# Sequence determinants of a modelled minibinder interface on a Bacillaceae cupin domain

## Target and site

The target was a cupin domain-containing protein from Bacillaceae; the sequence shown may be one domain of it. Cupins are built around a small β-barrel.

Target sequence: MEIKNISDFTNDNKVLKKVVYRTDYSTTVLVKLAPGGEVAEHNHPKHDIFVQVVGGEVKFVVNGEEHELSKDHLLRLEGHEKVSLQNNTEADATVYIILSKQ

The binder was an 86-residue minibinder. Starting sequence: GEKKKLFIIETADGKEIQATTAEEAKKAAKELGPEAKELAEEAIELASESAQTTTGETPDEVVEVETTKNGKTTTVTVKVYYLPNN

The site combined strand residues of the target (V15, L16, K17, K18, V19, R22, T27, G36, E38 and V39) with loop residues (N13, K14, A40, H42 and H44). It therefore offered nonpolar patches, several positive charges, one acidic side chain and two histidines. Structures and outcomes alike were computed, not measured: each effect was read from how a structure prediction model scored the interfaces being compared.

## Loop 51, helix 2 and strand 3

Step 1 tested A51M+E64F, in the loop after helix 2 and in strand 3 of the binder. The starting design had no reliably predicted placement on the target, so no contacts could be assigned to A51 or E64. Looking at A51M+E64F, the predicted binding verdict was neutral, and the starting design remained the baseline. The new side chains could not be placed with confidence either, so the contacts offered no explanation.

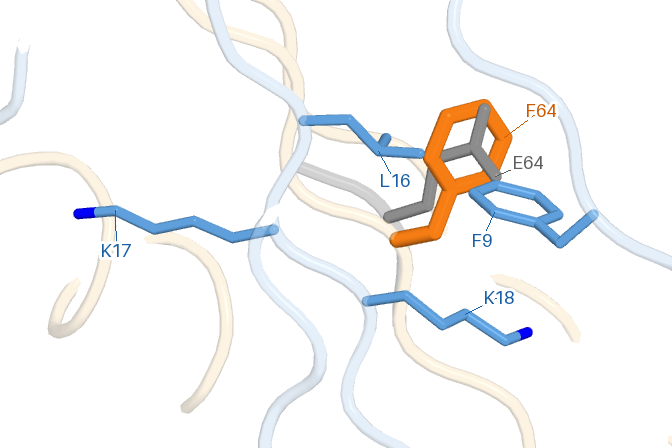
Close-up of E64F with the target's F9, L16, K17 and K18; the old side chain is gray, the new one orange and the target's residues blue. The close-ups each come from a single predicted structure, whose polar contacts are dashed; the text goes by what most predictions agree on, which may be fewer bonds.

Step 2 tested E49L+T67D, in helix 2 and strand 3. Neither original residue had an assignable contact. With E49L+T67D, the binder was predicted to hold the target just as firmly, and neither mutation was kept. The placement stayed uncertain, leaving no structural basis for interpretation.

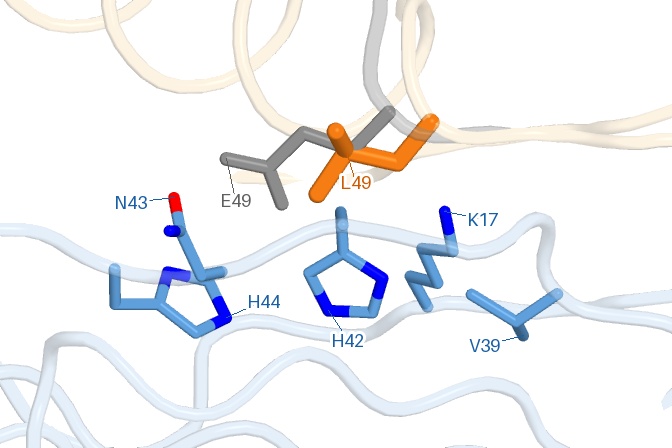
Close-up of E49L with the target's K17, V39, H42, N43 and H44.

Step 3 tested E49F+V63Y, placing an aromatic ring at each of two positions in helix 2 and strand 3. The contacts of E49 and V63 were again unknown. The predicted effect of E49F+V63Y on binding was negative, and the baseline was unchanged. With no dependable pose before or after, the decline could not be traced to either ring.

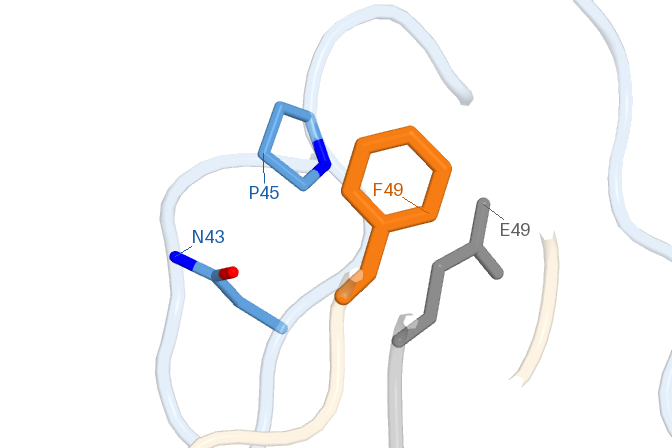
Close-up of E49F with the target's N43 and P45, the old binder laid onto the new pose.

Step 4 tested A51V+E61M, in the same loop and near the start of strand 3. A51 and E61 had no assignable contacts. Following A51V+E61M, predicted binding to the target was greatly enhanced, and both mutations were carried forward as the new baseline. A confident pose now appeared: V51 lay against the target's E38 and A40, while M61 covered its V15 and K17. The likely reason is that two nonpolar side chains gave the binder a better match to the nonpolar parts of this surface, although the two contributions were not separated.

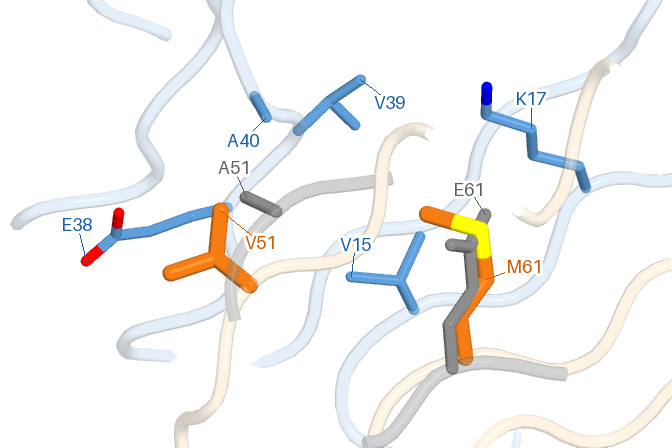
Close-up of E61M and A51V with the target's V15, K17, E38, V39 and A40.

## Helix 2 facing K17 and R22

Step 5 tested E42R+E49I. In the baseline, binder E42 contacted the target's R22, formed a salt bridge with it and hydrogen-bonded to T27. Binder E49 formed a salt bridge with the target's K17, rested on H42 and shared a backbone-to-backbone hydrogen bond with A40. Looking at E42R+E49I, the predicted binding verdict was strongly unfavorable, and the baseline stood. The confident pose was lost. Both mutations removed a negative charge that had faced a positive one, which probably contributed.

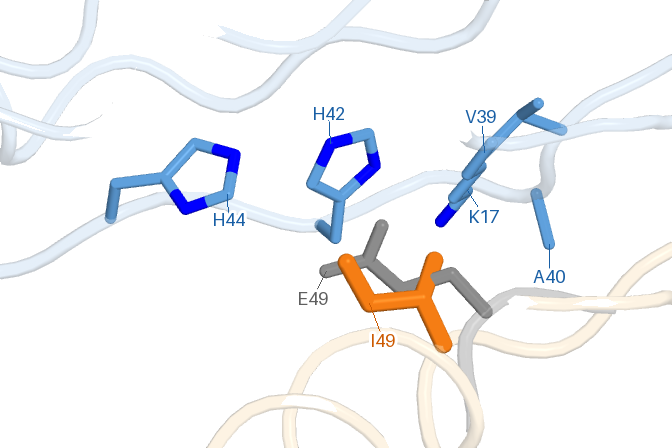
Close-up of E49I with the target's K17, V39, A40, H42 and H44.

Step 6 tested L39G+M61L. Binder L39 had packed against the target's R22, and M61 against V15 and K17. With L39G+M61L, the binder was predicted to hold the target much less firmly, so neither mutation was retained. No reliable placement remained. Glycine has no side chain with which to cover R22, a plausible part of the loss; the share due to M61L is unknown.

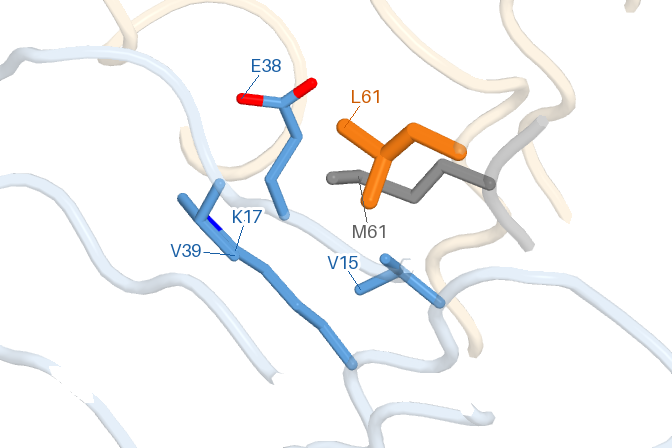
Close-up of M61L with the target's V15, K17, E38 and V39.

## Strand 3 and the loop before it

Step 7 tested V51M+V62D. Binder V51 touched the target's E38 and A40. V62 packed on N13 and L16, and its backbone hydrogen-bonded with the backbones of V15 and K17. The predicted effect of V51M+V62D on binding was negative, and the baseline was kept. M51 preserved both contacts of V51. D62 kept the backbone hydrogen bonds and the contact with L16 but lost N13, while the neighboring binder E64 shifted from L16 to K18. A charged aspartate probably suited nonpolar L16 less well than valine had.

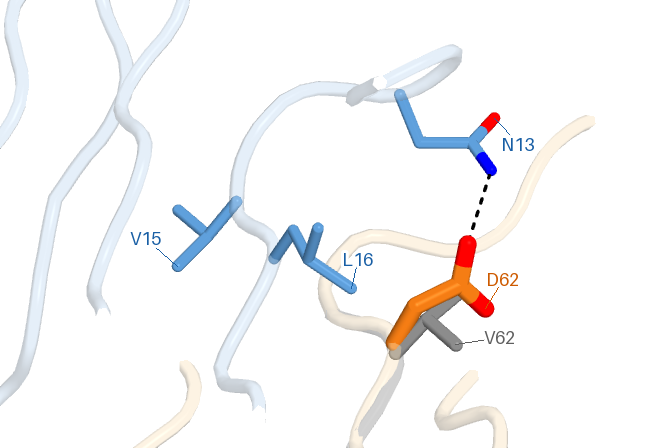
Close-up of V62D with the target's N13, V15 and L16.

Step 8 tested K5I+T67N, in strands 1 and 3. Binder K5 had no lasting contact with the target, and T67 only grazed R22. Following K5I+T67N, predicted binding to the target was greatly reduced, and the baseline stayed in place. The pose was no longer confident. Such sparse earlier contacts do not explain so large a drop.

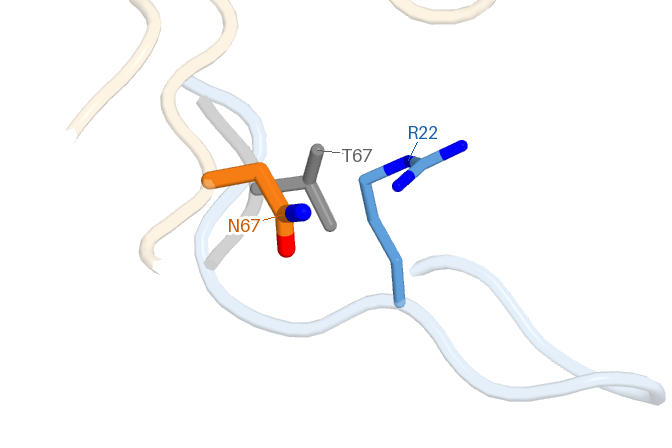
Close-up of T67N with the target's R22.

Step 9 tested E49L+E64Q. Binder E49 had the K17, A40 and H42 contacts described in step 5. E64 packed on the target's L16, formed a salt bridge with K18 and made backbone-to-backbone hydrogen bonds with K17 and V19. Looking at E49L+E64Q, the predicted binding verdict was strongly unfavorable, and both mutations were dropped. No dependable pose survived. Each change removed a negative charge paired with a target lysine, a likely factor, though the two were not tested apart.

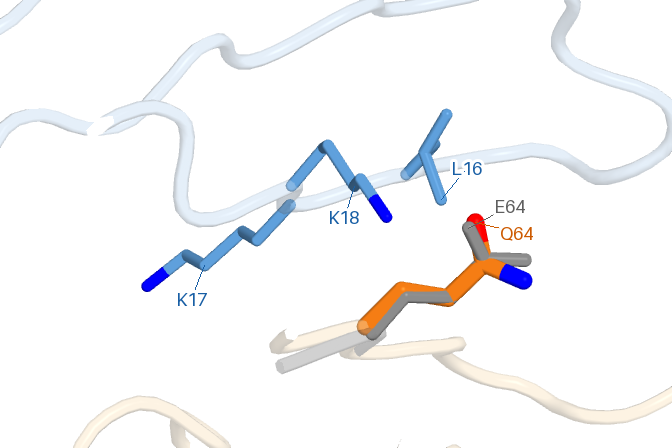
Close-up of E64Q with the target's L16, K17 and K18.

Step 10 tested V51A+V63I. Binder V51 covered the target's E38 and A40, and V63 lay against K17. With V51A+V63I, the binder was predicted to hold the target far less firmly, leaving the baseline as it was. The model could no longer place the binder confidently. Alanine's smaller side chain may have covered too little of E38 and A40; the role of V63I remained unclear.

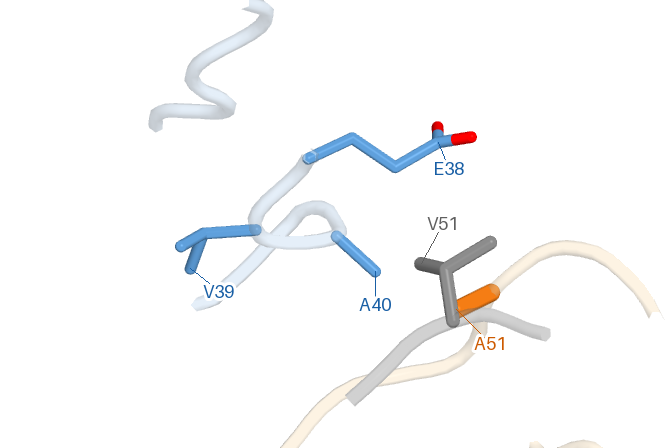
Close-up of V51A with the target's E38, V39 and A40.

## Helix 2 and the outer part of strand 3

Step 11 tested E49M+E66W. Binder E49 still carried its salt bridge to the target's K17 and its contacts with A40 and H42, while E66 made only passing contact with K18 and R22. The predicted effect of E49M+E66W on binding was strongly negative, and the baseline did not change. The confident pose disappeared. Methionine cannot form a salt bridge with K17, which may have mattered, but bulky W66 was not ruled out as a cause.

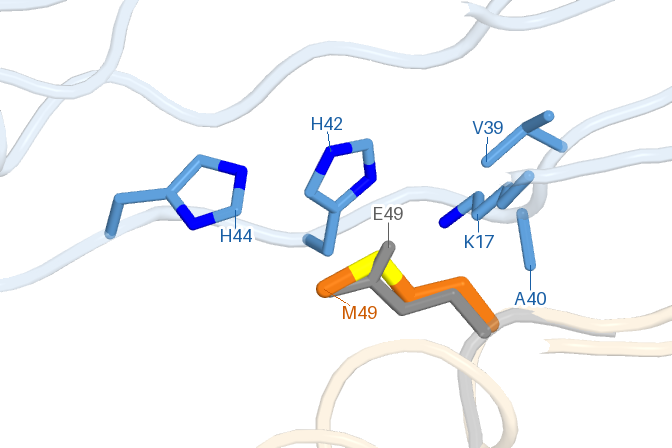
Close-up of E49M with the target's K17, V39, A40, H42 and H44.

Step 12 tested T53E+E66W. Binder T53, in the loop, packed on the target's K14 and E38; E66 had the same slight contacts as before. Following T53E+E66W, predicted binding to the target was sharply reduced, and neither mutation was adopted. Again no trustworthy placement was found. A glutamate at 53 would bring negative charge near the target's own E38, a possible source of repulsion.

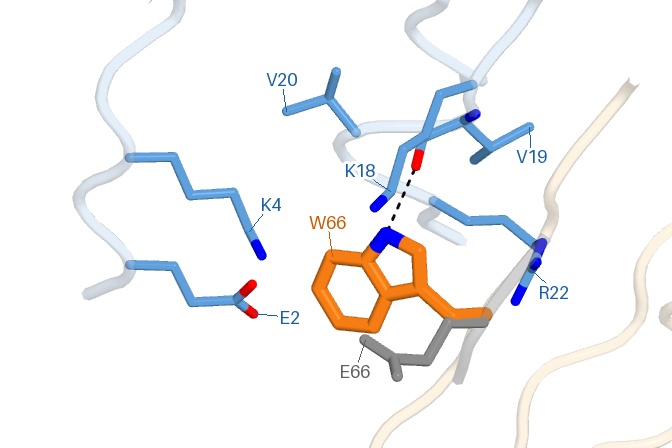
Close-up of E66W with the target's E2, K4, K18, V19, V20 and R22.

Step 13 tested L46M+E66K. The backbone of binder L46 hydrogen-bonded to the target's K17, and E66 still grazed K18 and R22. Looking at L46M+E66K, the predicted binding verdict was neutral, so the baseline was retained. M46 packed on V19, but the hydrogen bond to K17 was no longer seen. K66 had no steady contact, and E64 moved from L16 to K18. The new packing may have offset what was lost.

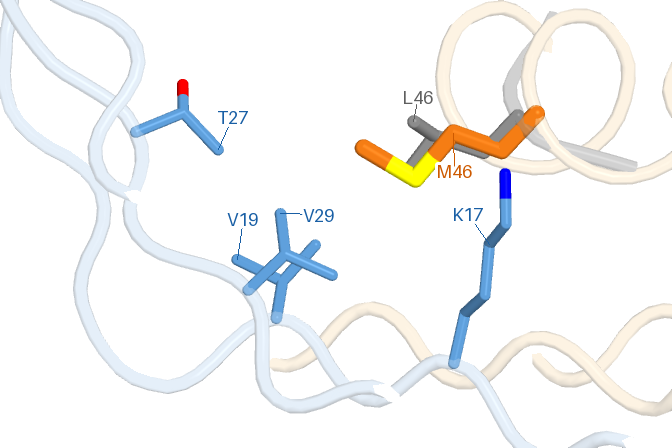
Close-up of L46M with the target's K17, V19, T27 and V29.

## Helix 2 with strands 3 and 4

Step 14 tested E49Q+L83V. Binder E49 had its familiar contacts with the target's K17, A40 and H42, whereas L83, in strand 4, had no steady contact. With E49Q+L83V, the binder was predicted to hold the target more firmly, and both mutations entered the baseline. Q49 replaced the salt bridge to K17 with a hydrogen bond and kept its contacts with A40 and H42; V83 still touched nothing consistently. Polar glutamine evidently remained compatible with K17, but the contacts do not show where the gain came from, and the pair was not separated.

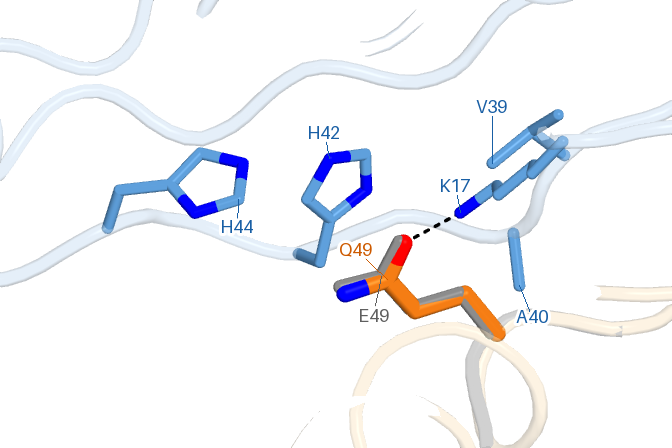
Close-up of E49Q with the target's K17, V39, A40, H42 and H44.

Step 15 tested L46E+V62L. Binder L46 supplied its backbone hydrogen bond to the target's K17, and V62 its packing on N13 and L16 and backbone pairing with V15 and K17. The predicted effect of L46E+V62L on binding was negative, and the baseline was preserved. E46 kept the hydrogen bond and added packing and a salt bridge with K17, while L62 kept every contact of V62. Binder D60 also gained a backbone-to-backbone hydrogen bond with V15. Elsewhere, E42 lost its hydrogen bond to T27, and E64 shifted from L16 to K18. Those losses may have contributed, but the contacts do not settle the matter.

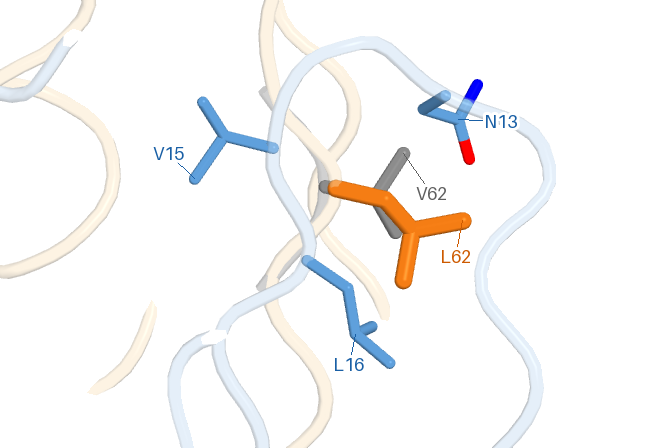
Close-up of V62L with the target's N13, V15 and L16.

Step 16 tested G33T+E42L. Binder G33, in a loop, had no steady contact. E42 packed on the target's R22, formed a salt bridge with it and hydrogen-bonded to T27. Following G33T+E42L, predicted binding to the target was unaltered, and the baseline was not replaced. T33 remained without steady contact. L42 lost both polar interactions but packed on V19 as well as R22, a nonpolar gain that plausibly compensated.

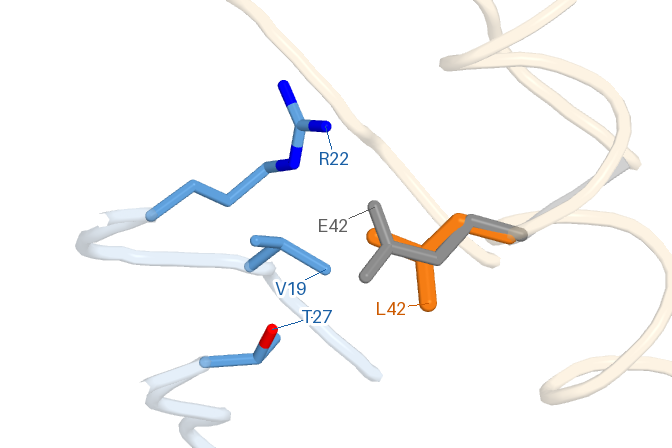
Close-up of E42L with the target's V19, R22 and T27.

Step 17 tested S50W+V62M. Binder S50 brushed the target's A40, and V62 had the contacts listed in step 15. Looking at S50W+V62M, the predicted binding verdict was strongly unfavorable, and both mutations were set aside. W50 made only light contact with E38 and A40. M62 kept its backbone hydrogen bonds and L16 but lost N13, and E64 again moved from L16 to K18. These modest shifts do not fully explain the size of the decline.

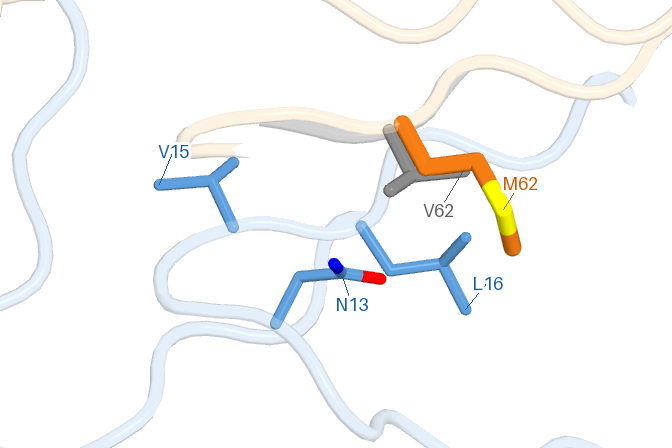
Close-up of V62M with the target's N13, V15 and L16.

## The overall best design

The best design was the baseline set at step 14, carrying A51V, E61M, E49Q and L83V. Its predicted binding was far better than that of the starting design.

Final sequence: GEKKKLFIIETADGKEIQATTAEEAKKAAKELGPEAKELAEEAIELASQSVQTTTGETPDMVVEVETTKNGKTTTVTVKVYYVPNN

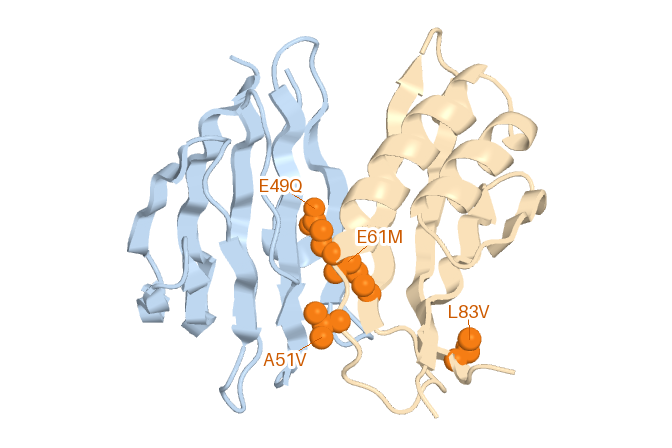
The whole final complex, with the target pale blue, the binder pale orange and the side chains that differ from the start shown as orange spheres.

## What this target wants from a binder

The modelled interface rested on one face of helix 2, the loop after it and strand 3. In the helix, the predictions favored a polar residue at 49, able to reach the target's K17: glutamate and glutamine both supported a confident pose, whereas isoleucine, leucine and methionine, each tested with a partner, did not. Position 42 tolerated glutamate or leucine, but arginine, tested alongside E49I, coincided with a large loss. Leucine at 39 covered the target's R22, and binder E38 formed a salt bridge with that same residue.

In the loop, valine at 51 suited the target's E38 and A40. Methionine could make the same contacts, while alanine coincided with loss of the pose. In strand 3, the best design used methionine at 61 against V15 and K17, and valine at 62 against N13 and L16. Aspartate, leucine and methionine at 62 all appeared in weaker designs, always with another mutation. Glutamate at 64 paired with K18, and its backbone joined K17 and V19.

The predictions advise against removing the negative charge at 64, adding one at 53 near the target's E38, or placing tryptophan at 50 or 66. Each warning is provisional, because every mutation was tested in a pair. Contacts alone were also an imperfect guide: L46E added a salt bridge in a design that was predicted to bind less well.